Designing a minibinder for a DUF3052 family protein

The site considered here, on a DUF3052 family protein from Actinomycetes, poses a mixed chemical problem. Its strands display aromatic and aliphatic side chains alongside lysines, while its loops offer exposed backbone and charges of both signs. A binder has to cover the greasy surface without stripping water from polar groups and leaving them unpaired. The starting binder is a helical protein of 82 residues.

Target sequence: MVAFHREYARLAGEAAGLVEDLADHAALWIAWPRRAAGHVSDITENGLREVFLPLGVVDVKVAALGEDWSGLKFVRRKENRTENRKENRTENQKEKRRS

Starting binder sequence: SNYSYSDEFMGRFILSAFRDYAKGEISAEDALEVAVAVAEYFGGRLARIVLRLYNELKSRGNLSDKEIIRIMYDRILSLLNQ

Modelled complex:
């Protein structure tokens, strides 16, 4: 899952819906304008954490997403997944698939 | 080009992410993960071509992520320049 945002207020209003739609083991990438490219935005890396961490996801890495975008990758916290055990269901070798 | 504005944006975004991989700013695995995610997000004609190409290349079972990125880069660039 990927979402592009330029404004903090709109991001904050949409964040709960994005997390609700996120499959248990899927990655959520948030892309925002890259400051190193000279873009202006009220979204910051810490601003994204303030919005998303309370929703039951955690940030796992930051990366450049081209010359114009920064990306922060979120995954669902292990305790908020459908299973009690700490299993990675992404590319899981078990017999069931979730699509 | 023969593609919508959103197809062109998506295609240019994927090409730029693959260039970031070449510069060492993102891993091959993450670049491909992002390419697939953005194609699924936009869902246009070019996006469907990108997703089919990715799935075909992965199904061969003998290509590294680096090789998949190279093939996808060349194909997307060619399609955008039609």
């Amino acid at each position: 899952m990927v979402a592009f945002h330029r404004e903090y207020a709109r991001l904050a209003g949409e964040a709960a819906g994005l997390v609700e739609d996120l499959a248990d083991h899927a990655a959520l990438w948030i892309a925002w304008p890259r400051r190193a490219a000279g873009h202006v935005s009220d979204i910051t890396e810490n601003g994204l954490r303030e919005v998303f961490l309370p929703l039951g996801v955690v940030d796992v890495k930051v990366a450049a997403l081209g010359e114009d975008w920064s990306g922060l990758k979120f995954v669902r916290r292990k305790e908020n997944r459908t299973e009690n055990r700490k299993e990675n269901r992404t590319e899981n070798q078990k017999e069931k698939r979730r699509s | 080009s023969n593609y919508s504005y959103s197809d062109e944006f998506m295609g240019r975004f994927i090409l730029s992410a693959f260039r970031d991989y070449a510069k060492g700013e993102i891993s091959a695995e993450d670049a491909l993960e992002v390419a697939v995610a953005v194609a699924e997000y936009f869902g246009g004609r070019l996006a469907r071509i990108v997703l089919r190409l990715y799935n075909e290349l992965k199904s061969r079972g003998n290509l590294s992520d680096k090789e998949i990125i190279r093939i996808m880069y060349d194909r997307i660039l060619s399609l955008l320049n039609q």

All structures and changes in binding described here are computed predictions, not measurements.

In the starting complex, Phe9 and Phe13 of the binder's first helix lie against target Phe4 and Trp69, while binder Ser16 and Asp20 form hydrogen bonds to the target backbone at Glu67 and Gly66, respectively. The second helix lays Val34, Ala37, Val38, Tyr41 and Phe42 over the nonpolar surface, and its Asp30 and Glu33 pair with target lysines. This binder is the initial lead, and each design is made from the current lead and compared with it.

The first design combines E25K in a binder loop with D30E, E33V and Y41F in the second helix, and it ranks lower. It cannot be placed on the target with confidence, so only the old contacts can guide us. Binder Asp30 forms salt bridges with target Lys61 and Lys73, and binder Glu33 pairs with that same Lys73 and hydrogen bonds to target Trp29. Binder Tyr41 covers target Val2 and Phe4, while Glu25 only grazes the site. Valine cannot replace the polar interactions of Glu33, which is one plausible cause, but the four mutations cannot be separated. None is kept.

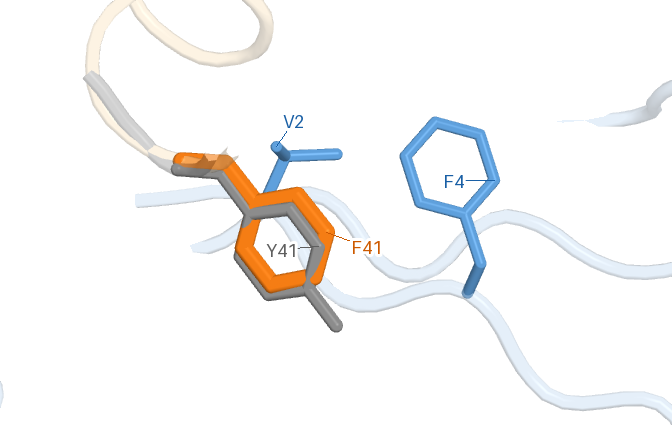
Close-up of Y41F, with the variant laid onto the earlier design's pose, showing the old side chain in gray, the new one in orange and target Val2 and Phe4 in blue. Each close-up shows one of several predicted models, with close polar atoms joined by dashes; only those that persist from model to model count as bonds in the text.

A17L, in the first helix, is predicted to stabilize the complex greatly. The alanine only brushes target Gly66, whereas leucine reaches the side chain of target Leu65. The likely benefit is that leucine buries nonpolar surface that a methyl group leaves uncovered. The gain comes even though binder Phe9, Tyr41 and Phe42 lose contact with target Phe4, a reminder that one mutation can alter distant parts of a modelled interface. This design becomes the current lead.

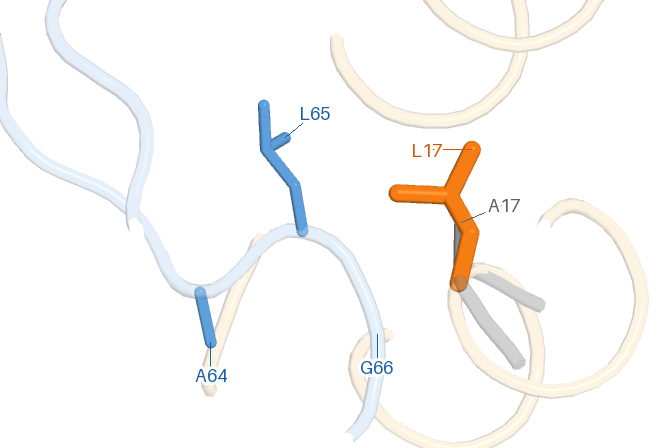
Close-up of A17L with target Ala64, Leu65 and Gly66.

F13E, one turn earlier on that helix, underperforms severely in silico. In the current lead, the phenylalanine ring sits among target Phe4, Leu65 and Trp69. With glutamate, no reliable arrangement of the complex emerges. A carboxylate is costly to remove from water, and this largely nonpolar cluster presumably offers too little in return. Phe13 stays.

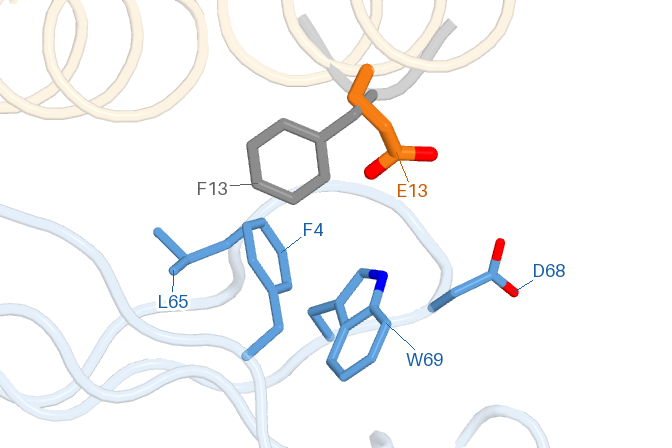
Close-up of F13E with target Phe4, Leu65, Asp68 and Trp69.

In the second helix, V34M is predicted to be very harmful. Valine rests against target Trp29 and Leu65, and methionine keeps these partners while extending to target Val2. Elsewhere, binder Phe9 regains target Phe4, but binder Ser16 loses its hydrogen bond to the target backbone, and binder Ile26 and Val38 part from target Ala63 and Val2, respectively. The pattern suggests that the longer side chain pushes its neighbours out of position. The mutation is dropped.

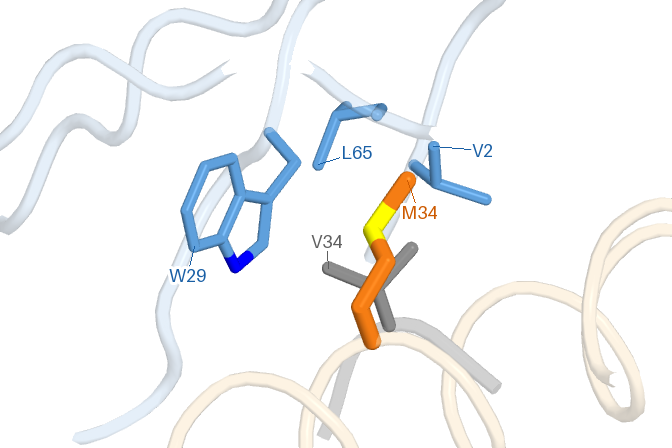
Close-up of V34M with target Val2, Trp29 and Leu65.

The design carrying F13W ranks lower than the current lead. Tryptophan retains the contacts with target Phe4 and Trp69, but exchanges nonpolar contact with target Leu65 for a hydrogen bond to that residue's backbone. Binder Val38 also loses touch with target Val2. The penalty is smaller than with glutamate, which suggests that an aromatic ring suits this cluster and that the smaller phenyl ring fits it better. Phenylalanine is again retained.

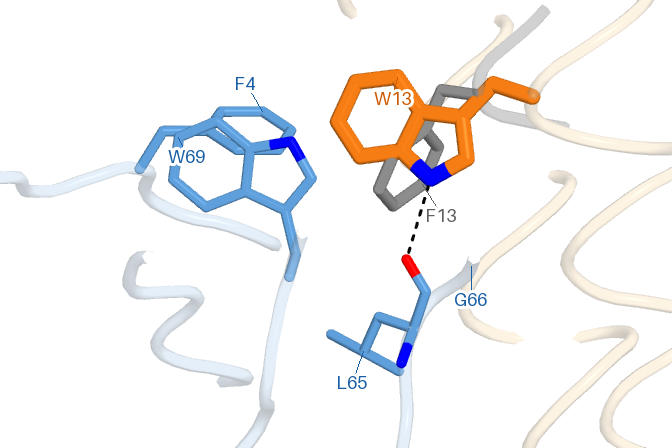
Close-up of F13W with target Phe4, Leu65, Gly66 and Trp69.

D20N, further along the first helix, outperforms the current lead by a wide margin in silico. Aspartate forms a salt bridge with target Arg34, lies against target Gly66 and hydrogen bonds to its backbone. Asparagine gives up the salt bridge, keeps the Gly66 interactions and adds a hydrogen bond to the backbone of target Ala64. Binder Tyr41 also returns to target Phe4.

Aspartate and asparagine are nearly the same size, but a carboxylate only accepts hydrogen bonds, whereas an amide can also donate them. The amide probably complements the loop's backbone well enough to outweigh the lost charge pair. The current lead now carries A17L and D20N.

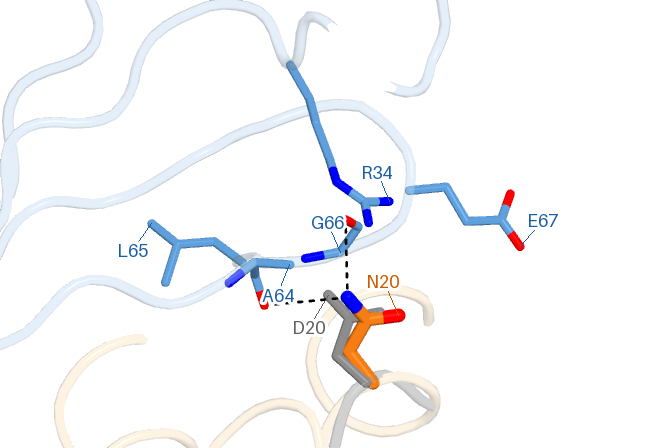
Close-up of D20N with target Arg34, Ala64, Leu65, Gly66 and Glu67.

A37G, in the second helix, is predicted to be harmless but brings no gain. The alanine methyl touches target Met1 and Val2, and glycine leaves only a glancing approach to Val2. These contacts at the very end of the target chain appear to contribute little. The current lead keeps its alanine.

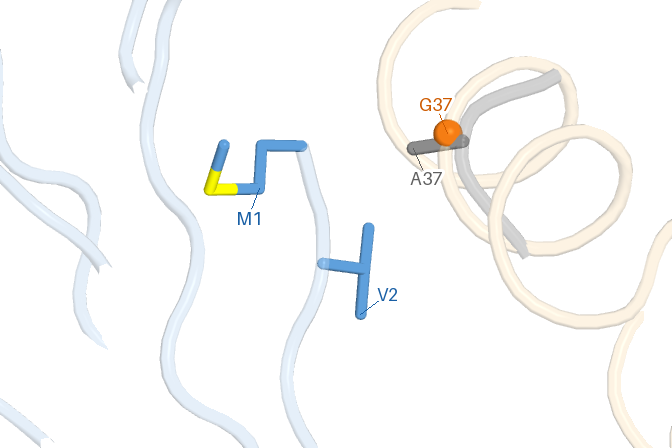
Close-up of A37G with target Met1 and Val2.

With Y5P, at the start of the first helix, the design ranks about level with the current lead. Neither residue makes a lasting contact with the target. Proline disrupts the middle of a helix but is often accepted in its first turn, which may explain the tolerance. The mutation is not adopted here.

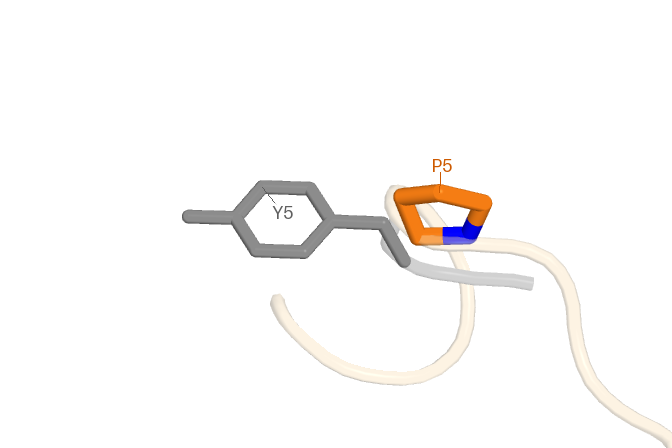
Close-up of Y5P, with no target residue near enough to be drawn.

S59A, in the third helix, leaves the predicted stability of the complex essentially unchanged. Neither serine nor alanine engages the target, so removing the hydroxyl costs no interaction at the interface. The current lead stands.

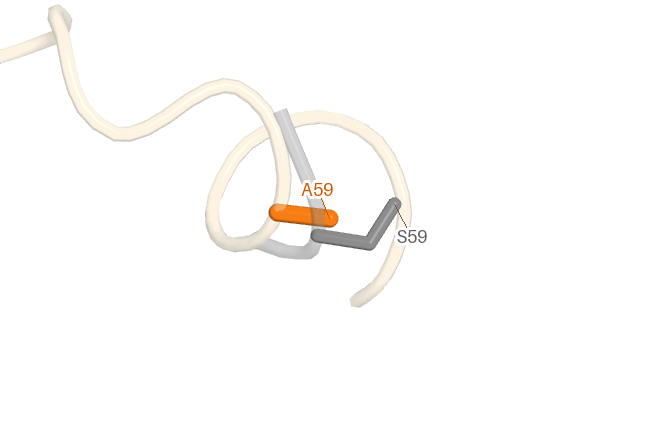
Close-up of S59A, which has no target residue close enough to show.

D30A, in the second helix, is predicted to destabilize the complex strongly. Aspartate lies against target Trp29 and Lys61 and forms salt bridges with target Lys61 and Lys73. Alanine preserves only the Trp29 contact. The effects spread: binder Asn20 now touches target Ala64 without hydrogen bonding to it, and binder Phe9 and Tyr41 lose target Trp69 and Phe4, respectively. The carboxylate seems both to balance the lysines and to hold the binder in register, so it is retained. Compare position 20, where removing a charge is favorable: the value of a salt bridge depends on its setting and on what replaces it.

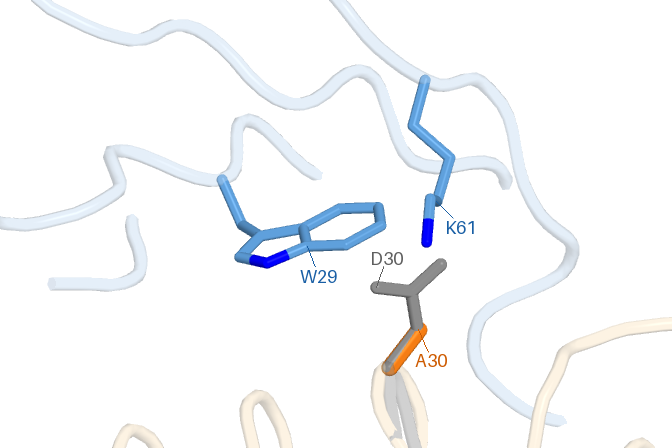
Close-up of D30A, with the old binder laid onto the new pose, showing target Trp29 and Lys61.

E56S, in the third helix, performs much like the current lead in silico. Neither side chain has a steady partner on the target, and this charge is probably too remote to matter. The mutation is not carried forward.

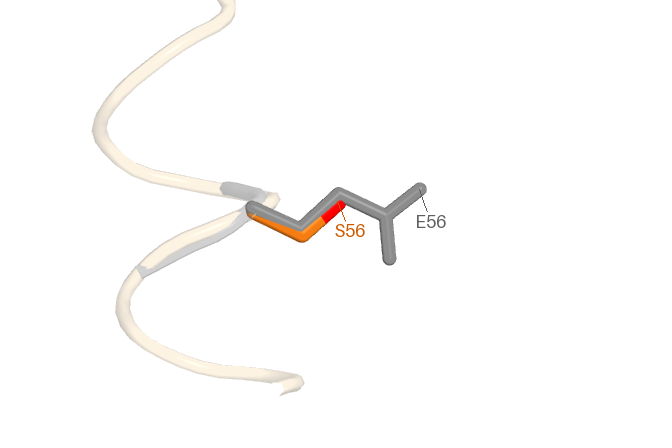
Close-up of E56S, with no target residue within drawing range.

V34L ranks far lower than the current lead. Like methionine, leucine keeps target Trp29 and Leu65 and adds target Val2. This time nothing is lost elsewhere, so the contacts alone do not explain the result. Both replacements are larger than valine, which suggests that space here is tight and that touching more of the target need not mean fitting it better. Valine stays.

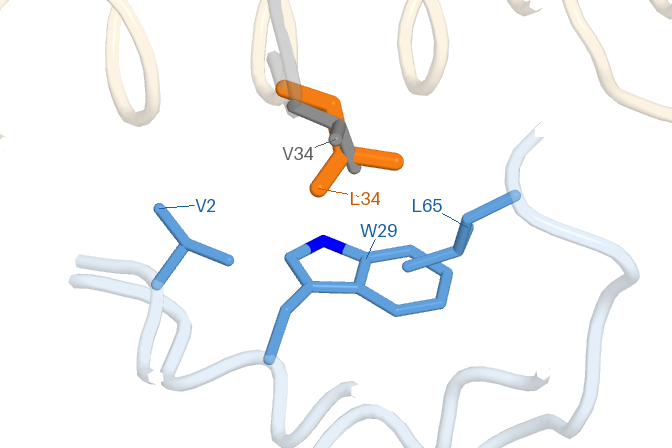
Close-up of V34L with target Val2, Trp29 and Leu65.

The next design combines Y5P and D7E in the first helix, E25K in the loop and V38A in the second helix, and it ranks higher. Binder positions 5 and 7 have no steady target contact before or after. Glu25 skims target Ala63 and Ala64, while its lysine replacement sits near target Arg34, a normally unfavorable pairing of like charges. Binder Val38 contacts target Val2 and Phe4, whereas alanine scarcely reaches Val2.

These local changes do not look beneficial, but there are gains elsewhere. Binder Ser16 adds a hydrogen bond to target Glu67, binder Lys23 forms a salt bridge with the same glutamate, and binder Tyr41 reaches target Ala3. Perhaps the binder settles a little differently, although no single mutation can be credited. All four pass into the current lead.

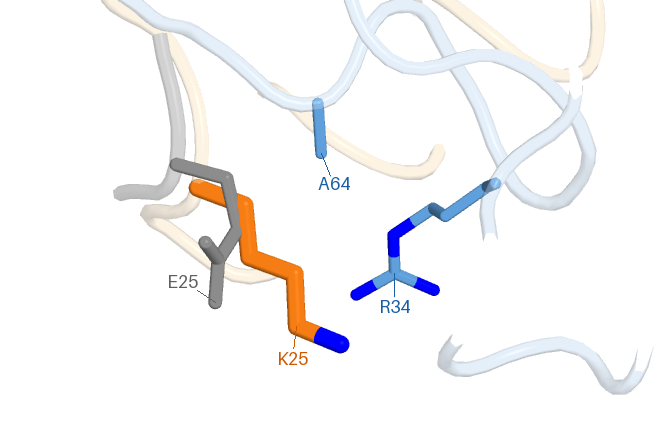
Close-up of E25K with target Arg34 and Ala64.

V34L, made now in this new background, underperforms in silico. Leucine again adds target Val2 to valine's contacts with target Trp29 and Leu65. The penalty is less severe than before, but the preference for valine persists even with a smaller neighbour at binder position 38. The current lead is unchanged.

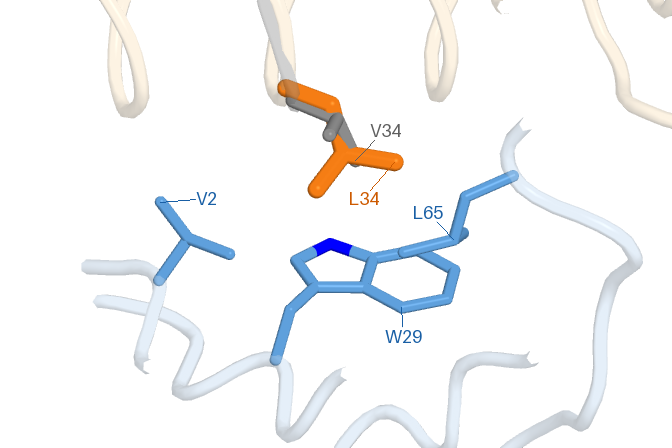
Close-up of V34L in the new background, with target Val2, Trp29 and Leu65.

K23H, at the end of the first helix, is predicted to be neutral. Lysine forms a salt bridge with target Glu67, and histidine makes no persistent target contact. The bridge appears dispensable, perhaps because water competes for it or because that glutamate has other partners, such as binder Ser16. The current lead keeps Lys23.

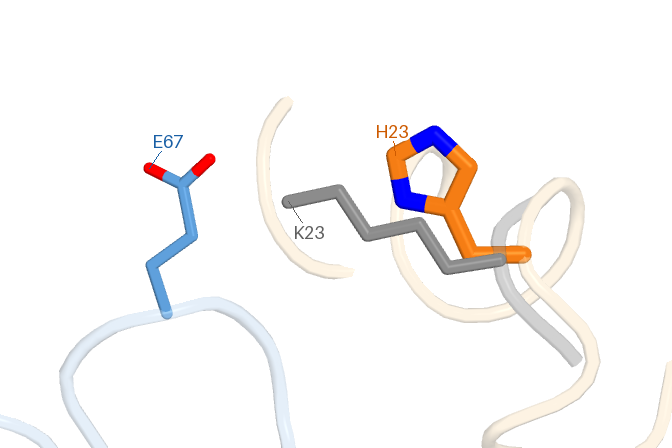
Close-up of K23H with target Glu67.

Together, S16Y, L17K and K23Y in the first helix and V34I in the second are predicted to be very harmful. In the current lead, Ser16 and Lys23 interact with target Glu67, Leu17 covers target Leu65, and Val34 meets target Trp29 and Leu65. The variant yields no trustworthy pose, so its contacts are unknown. A charged lysine facing nonpolar surface and a bulky tyrosine in place of serine are both plausible causes, but neither is tested alone. The design is set aside.

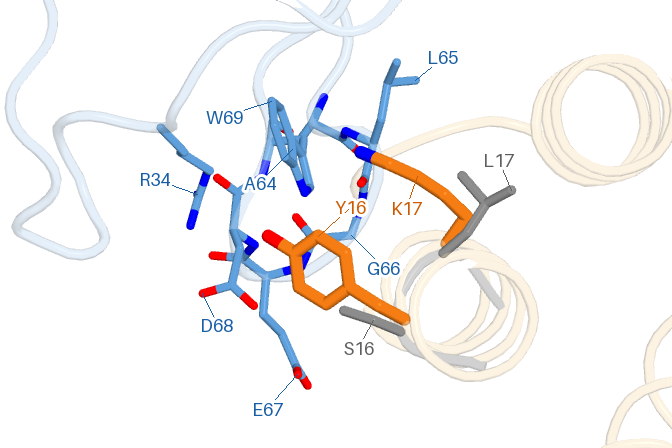
Close-up of S16Y and L17K, with the variant laid onto the earlier design's pose, showing target Arg34, Ala64, Leu65, Gly66, Glu67, Asp68 and Trp69.

The best design overall therefore carries Y5P, D7E, A17L, D20N, E25K and V38A. It ranks far higher than the starting binder, and its interface is predicted with confidence.

Final binder sequence: SNYSPSEEFMGRFILSLFRNYAKGKISAEDALEVAVAAAEYFGGRLARIVLRLYNELKSRGNLSDKEIIRIMYDRILSLLNQ

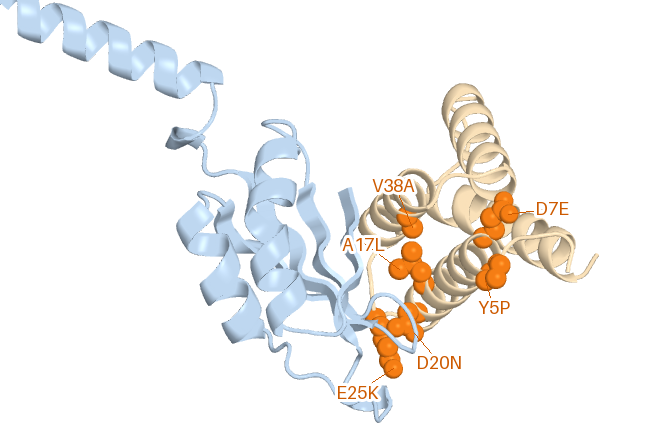
The whole final complex, with the target in pale blue, the binder in pale orange and the side chains that differ from the start as orange spheres.

For this target, the predictions favor a closely fitted nonpolar core around target Leu65. That means phenylalanine at binder position 13, also meeting target Phe4 and Trp69, leucine at position 17, and compact valine at position 34, beside target Trp29. Around the core, they favor asparagine at binder position 20 for the backbone of target Ala64 and Gly66, and aspartate at position 30 facing target Lys61. Binder Phe9, Ser16, Glu33 and Tyr41 also line the modelled interface, although none is mutated alone.

The predictions argue against an acidic residue or a larger ring at position 13, longer side chains at position 34, and loss of the carboxylate at position 30. They are largely indifferent to the single mutations tried at positions 5, 23, 37, 56 and 59, so the priority is to match size in the core and give the target's loop backbone and strand lysines suitable polar partners.